# Side-chain swaps in a minibinder against PotA

The target is the spermidine/putrescine import ATP-binding protein PotA.

Target sequence: MTLAVQFTQVSRLFGEVKAVDRVSIDIQDGEFFSMLGPSGSGKTTCLRLIAGFEQPSHGSIRIHGAEAAGLPPYQRDVNTVFQDYALFPHMSVLDNVAYGLKVKGVGKQERRARAEEALGMVALGGYGARKPVQLSGGQRQRVALARALVNRPRVLLLDEPLGALDLKLREQMQSELKKLQRQLGITFIFVTHDQTEALSMSDRVAVFNRGRIEQVDTPRNLYMKPATTFVAEFVGTSNVLRGDLASQLAGNALPFSIRPEHIRLGEAAASGQVQVSGVLHDIQYQGSATRYELKLDNGQLLNVSQANNQWQADVAQLQPGQRLAAHWAREAMTPLQETVLSEGR

Starting binder sequence: MMKIENVHRIFENDDYAIYQFFLRIQFKHPPSYPELFLTVRADTSDGDAKRLMGELSVETIINEYGVDPNDVSTGDIDFSDVDEFFANQ

All structures and binding effects described here are predicted by computation, not measured.

## Strand contacts around PotA's Y74, F88 and Q55

Problem 1. What does N6L+I10Y+F11L+P31H do to the starting binder, our first parent?

Solution. Predicted binding is greatly reduced, and the variant has no reliable placement on PotA. In the parent, N6 rests on target Y74, I10 on target F88 and Y99, F11 on target M91, and P31 on target Q55. Tyrosine may be too bulky for the space I10 fills, but any of the swaps could be responsible. The parent stays.

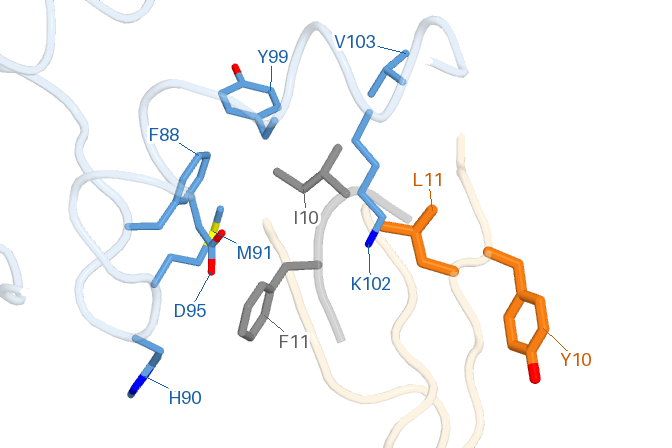
I10Y and F11L laid onto the parent's pose near target F88, M91 and Y99, with old side chains gray, new ones orange and target residues blue. Here and below, any dashes link polar atoms that lie close in one sampled model; the text follows the consensus of the predictions, so the two can differ.

Problem 2. How does the binder fare with F22H+Y33L+E35A+F37L?

Solution. Computed binding goes down sharply, leaving no trustworthy pose, and the swaps are dropped. The parent sets F22 against target P73 and Y74, Y33 against target Q55, P72 and P73, and F37 against target F88. Broad aromatic faces suit prolines and other rings, so replacing them together probably strips away useful packing.

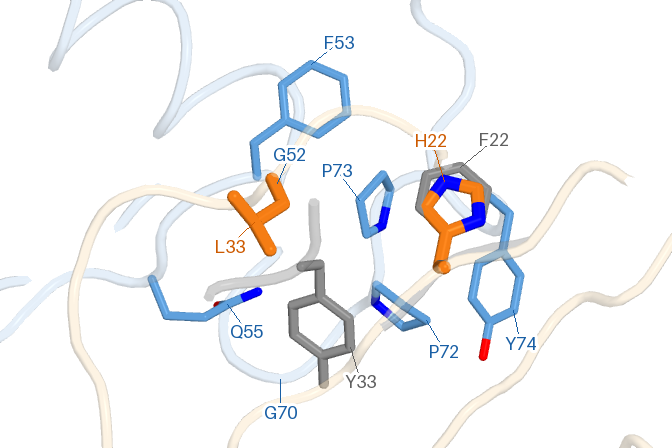
Y33L and F22H overlaid on the parent's pose, near target F53, P72, P73 and Y74.

Problem 3. What follows from H8I+F11I+P30Q+Y33S?

Solution. The set is predicted to destabilize the complex severely and is discarded. No dependable pose emerges. In the parent, H8 meets target V103, F11 meets target M91, and P30 lies along target Q55 to S57. Serine at binder position 33 seems too small to cover target P72 and P73, though its effect is not isolated.

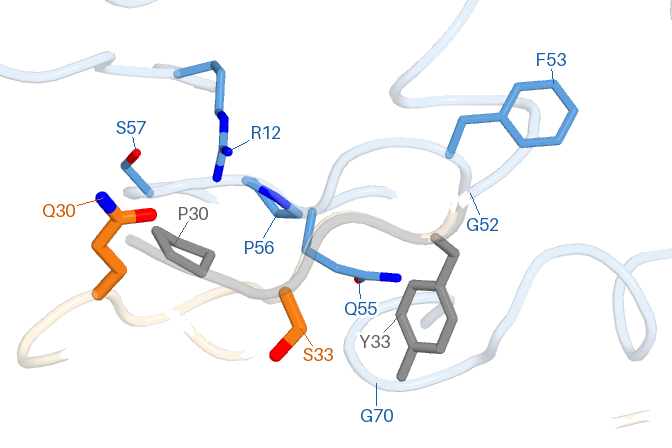
Y33S and P30Q on the parent's pose, with target R12, F53 and Q55.

Problem 4. What is the effect of N6V+S32K?

Solution. Predicted binding falls steeply, with no clear docking arrangement, so the parent stands. Its N6 touches target Y74, and its S32 hydrogen-bonds to target E54. Lysine could complement that glutamate's charge, but its long chain may not fit where a short hydroxyl does. Branched valine could equally disturb the binder's loop.

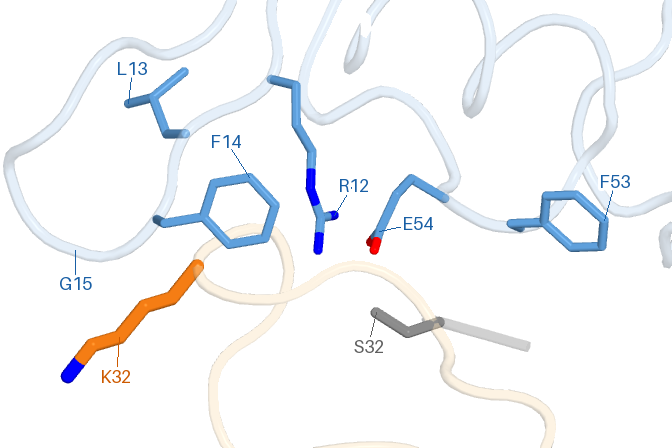
S32K placed on the parent's pose beside target R12, F53 and E54.

Problem 5. How does F22I+P31T compare with the parent?

Solution. Computed binding is much lower, and neither swap is kept. Binder I22 still reaches target Y74 but loses P73. Binder T31 retains the backbone hydrogen bond with target Q55 without proline's packing there. The lost surface contact apparently outweighs a new hydrogen bond from binder Y65 to target E54.

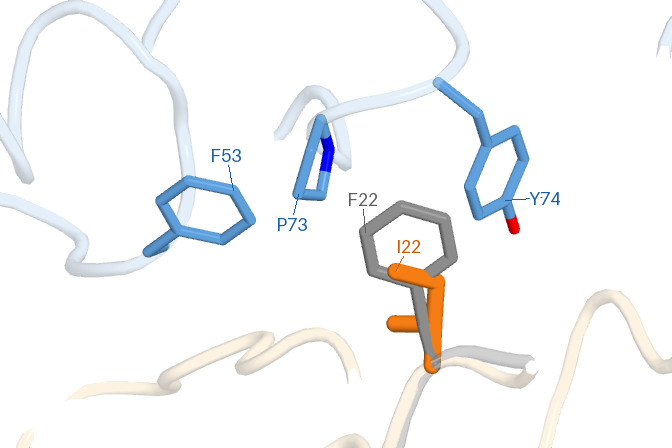
F22I beside target F53, P73 and Y74.

## The loop and strand facing PotA's R12 and F53

Problem 6. What happens with V7P+P30G?

Solution. Predicted binding is improved, and this variant becomes the parent. Binder G30 gives up proline's packing on target Q55, P56 and S57 but keeps the backbone hydrogen bond to R12. Binder H29 gains backbone hydrogen bonds to target R12 and S57, while binder Y33 now lies against target F53.

Glycine's flexibility may let the loop settle into a better bonding geometry. Binder position 7 has no lasting target contact before or after, yet proline could help by stiffening its own loop.

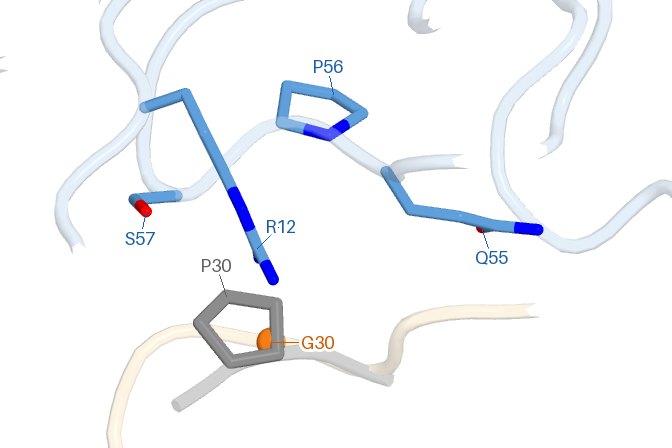
P30G with target R12, Q55, P56 and S57.

Problem 7. What does P34A+L56M+I61A+D78S do?

Solution. These swaps are predicted to stabilize the complex, and all pass into the new parent. Binder position 34 only grazes target F53 either way, and the others make no steady contact. Elsewhere, binder Y33 gains a backbone hydrogen bond to target R48, and binder E35 settles against target F53. Binder Y33 stops packing against target Q55, and binder Y65 loses a hydrogen bond to target E54. Removing proline may relax the strand, but no single swap can take the credit.

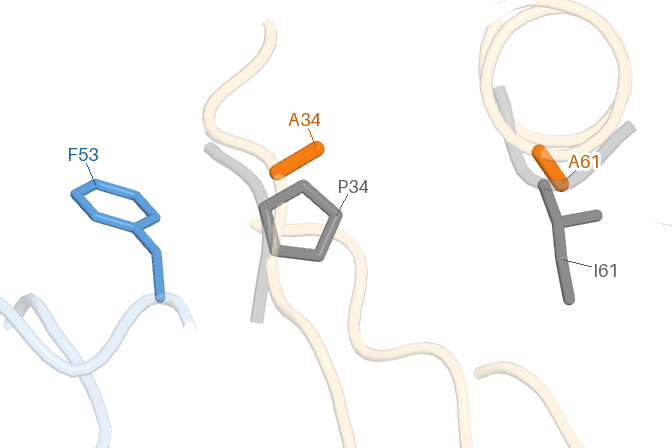
P34A and I61A, shown with target F53.

## Contacts from PotA's F88 and Y99 across to R12

Problem 8. How does the binder respond to N6M+I10Y+P31Q+Y33V?

Solution. Computed binding drops a long way, no credible pose remains, and the parent is retained. Its I10 sits against target F88 and Y99, where a larger ring might crowd. Its P31 and Y33 pair backbone to backbone with target Q55 and F53 respectively, and their side chains may help hold that alignment. These explanations cannot be separated here.

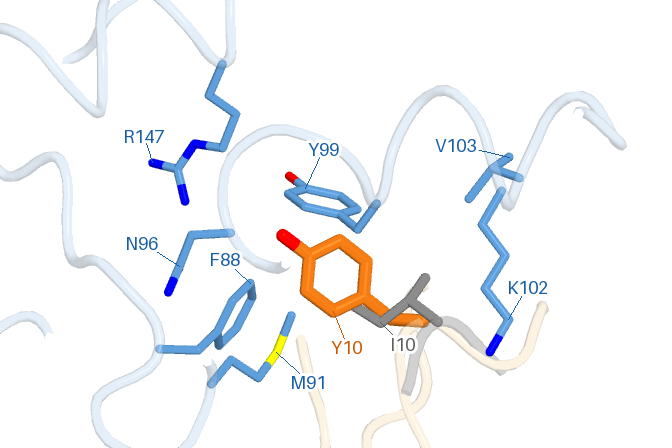
I10Y superimposed on the parent's pose, among target F88, M91, Y99 and V103.

Problem 9. What comes of R9Q+F37Y?

Solution. Predicted binding is strongly reduced, so both swaps are left behind. Binder Q9 loses arginine's faint contact with target K102. Binder Y37 keeps target F88 but loses Y99. The added hydroxyl may be poorly accommodated in this aromatic patch, although losing the arginine could also matter.

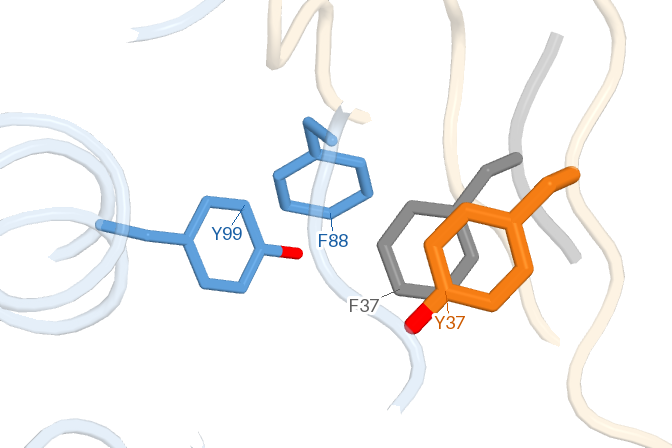
F37Y next to target F88 and Y99.

Problem 10. What is the result of Y33L+T39Q?

Solution. The pair is predicted to destabilize the complex greatly and is not adopted. The variant's placement is uncertain. Binder T39 has no stable target contact in the parent, whereas Y33 covers target F53, P72 and P73. Loss of that flat ring is the likelier cause, suggesting that leucine's hydrophobicity is not enough.

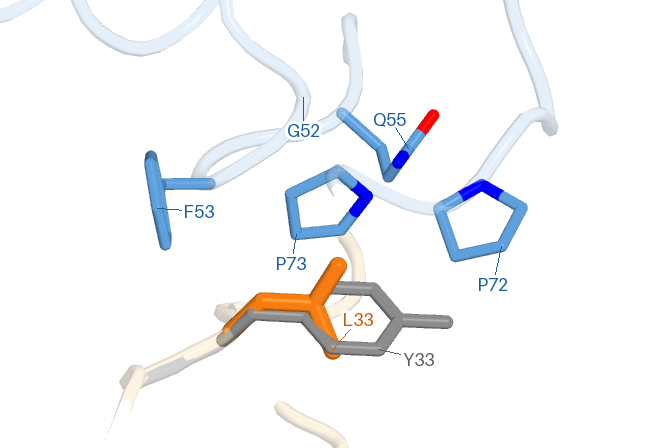
Y33L on the parent's pose, facing target F53, P72 and P73.

Problem 11. How does H29V+F37M fare?

Solution. Computed binding goes down heavily, without a reliable pose, and the parent remains. Its H29 nestles against target L13 and G15 and hydrogen-bonds to the G15 backbone, which valine's side chain cannot do. Flexible methionine may also match target F88 and Y99 less well than binder F37 does.

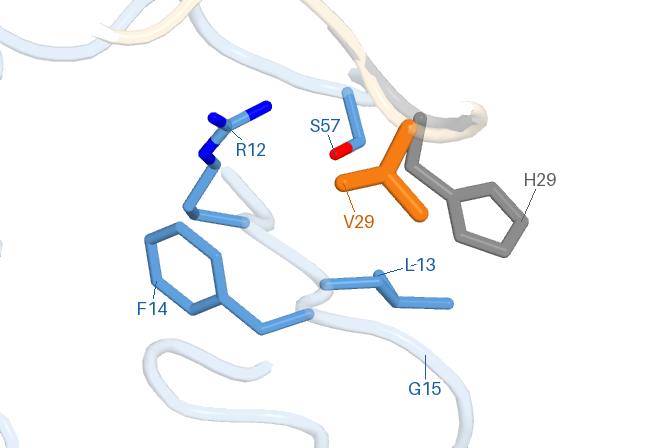
H29V laid onto the parent's pose near target R12, L13, G15 and S57.

## Binder loops outside the contact surface

Problem 12. What happens with N13D+V67I?

Solution. Predicted binding is essentially unchanged, and the parent is kept. Neither binder position engages PotA steadily before or after, which probably explains why an added charge and a slightly larger side chain make little difference.

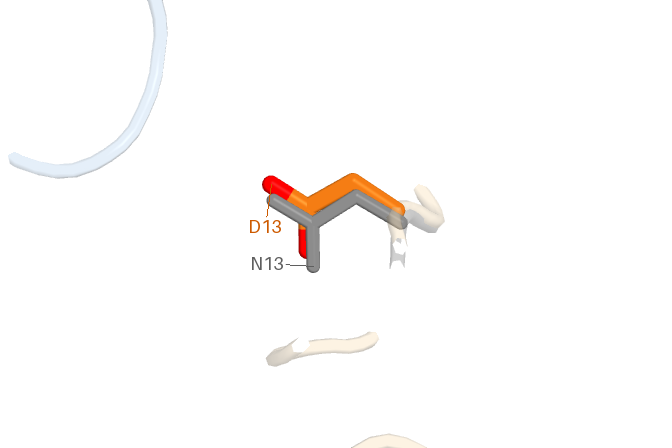
N13D, with no target residue near enough to draw.

## The strands facing PotA's P73, Y74 and V103

Problem 13. What does Q20I+F22L do?

Solution. Predicted binding is far weaker, and the pair is set aside. Binder I20 only brushes target Y99 and V103. Binder L22 holds target P73 and Y74 but misses F53, which phenylalanine reaches in this parent. Binder E5 stops packing against target Y74, and binder H29 trades its backbone hydrogen bonds to target R12 and S57 for packing on S57. A local change in fit seems to spread across the interface.

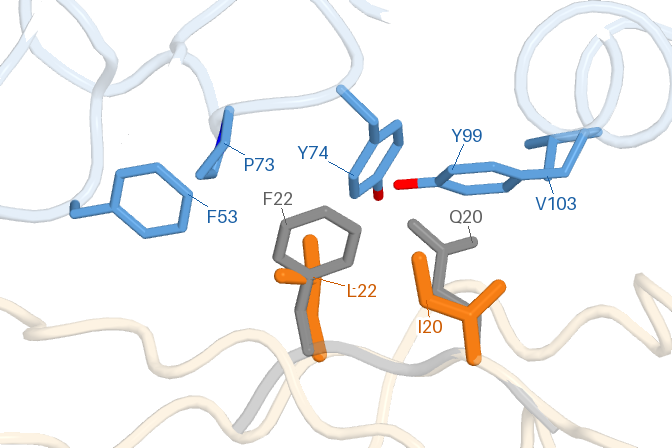
F22L and Q20I with target F53, P73, Y74, Y99 and V103.

Problem 14. What follows from H8F+F22V?

Solution. Computed binding declines sharply, so the parent carries on. The binder shifts: its position 8 moves from target V103 to F88, and its position 22 leaves target F53, P73 and Y74 for Y99. Binder H29 loses target L13 and its backbone bonds to R12 and S57. The new hydrophobic contacts appear not to repay those lost.

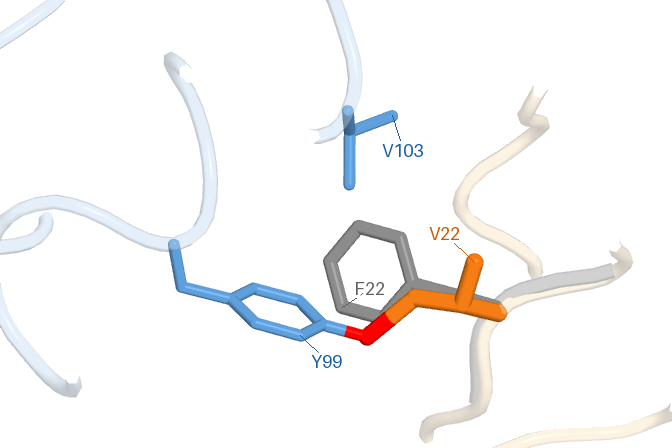
F22V near target Y99 and V103, with the old binder laid onto the new pose.

Problem 15. How does E5R+R9M+I18F+F22A compare with the parent?

Solution. Predicted binding is reduced, and the swaps are not kept. Binder R5 touches target Y74 without glutamate's hydrogen bond, and binder M9 still skims target K102. Binder position 18 exchanges target F88 and M91 for H90, while binder A22 retains only target Y74. These losses plausibly contribute, but the contacts do not explain why the drop is milder than in other trials replacing F22.

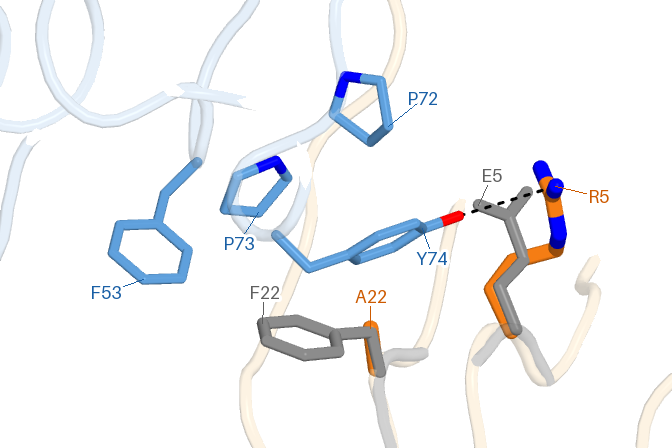
F22A and E5R beside target F53, P72, P73 and Y74.

Problem 16. What is the effect of P7L+H8N?

Solution. Computed binding stays about level, and the parent stands. Binder N8 rests against target V103 as histidine does, so a ring seems unnecessary there. Binder position 7 still has no steady contact. Its tolerance of leucine hints that P30G mattered more than V7P in trial 6.

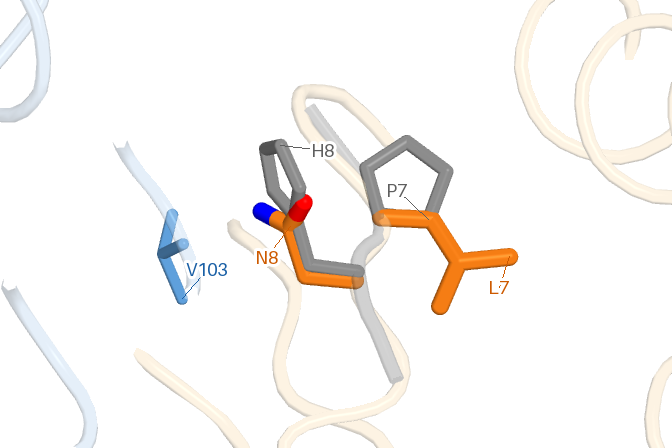
H8N and P7L, shown with target V103.

## What PotA wants from a binder

The best design comes from trial 7 and carries V7P+P30G+P34A+L56M+I61A+D78S. Its predicted binding is greatly improved over the start, and its interface is modelled with confidence.

Final binder sequence: MMKIENPHRIFENDDYAIYQFFLRIQFKHGPSYAELFLTVRADTSDGDAKRLMGEMSVETAINEYGVDPNDVSTGDISFSDVDEFFANQ

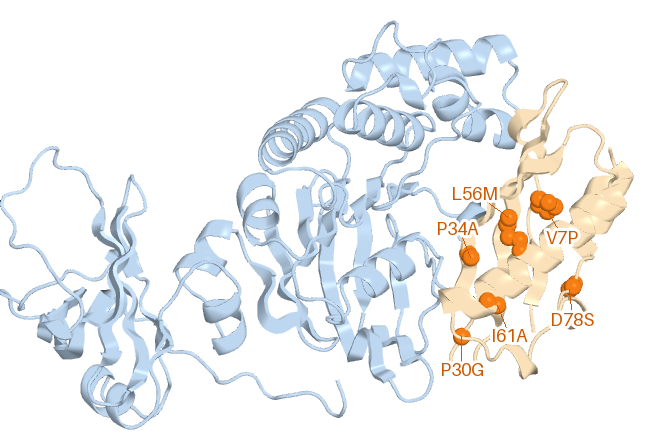
The whole final complex, with PotA pale blue, the binder pale orange and side chains that differ from the start as orange spheres.

The predictions favor aromatic binder side chains against PotA's rings: F22 on target F53, P73 and Y74; Y33 on target F53, P72 and P73; and F37 on target F88 and Y99. Hydrophobic binder residues I10, F11 and I18 cover the patch around target F88 and M91.

They also favor a binder segment from 29 to 33 that offers its backbone to target R12, R48, F53, Q55 and S57, with glycine at 30, proline retained at 31 and alanine following at 34. Polar binder side chains add hydrogen bonds: E5 to target Y74, H29 to target G15, S32 to target R12 and E54, and Y65 to target R48.

On the binder, the predictions tolerate N13D+V67I and P7L+H8N. They disfavor sets that shrink F22 or Y33, enlarge I10, or replace H29, P31, S32 or F37. Because every trial combines swaps, these preferences for individual positions remain inferences.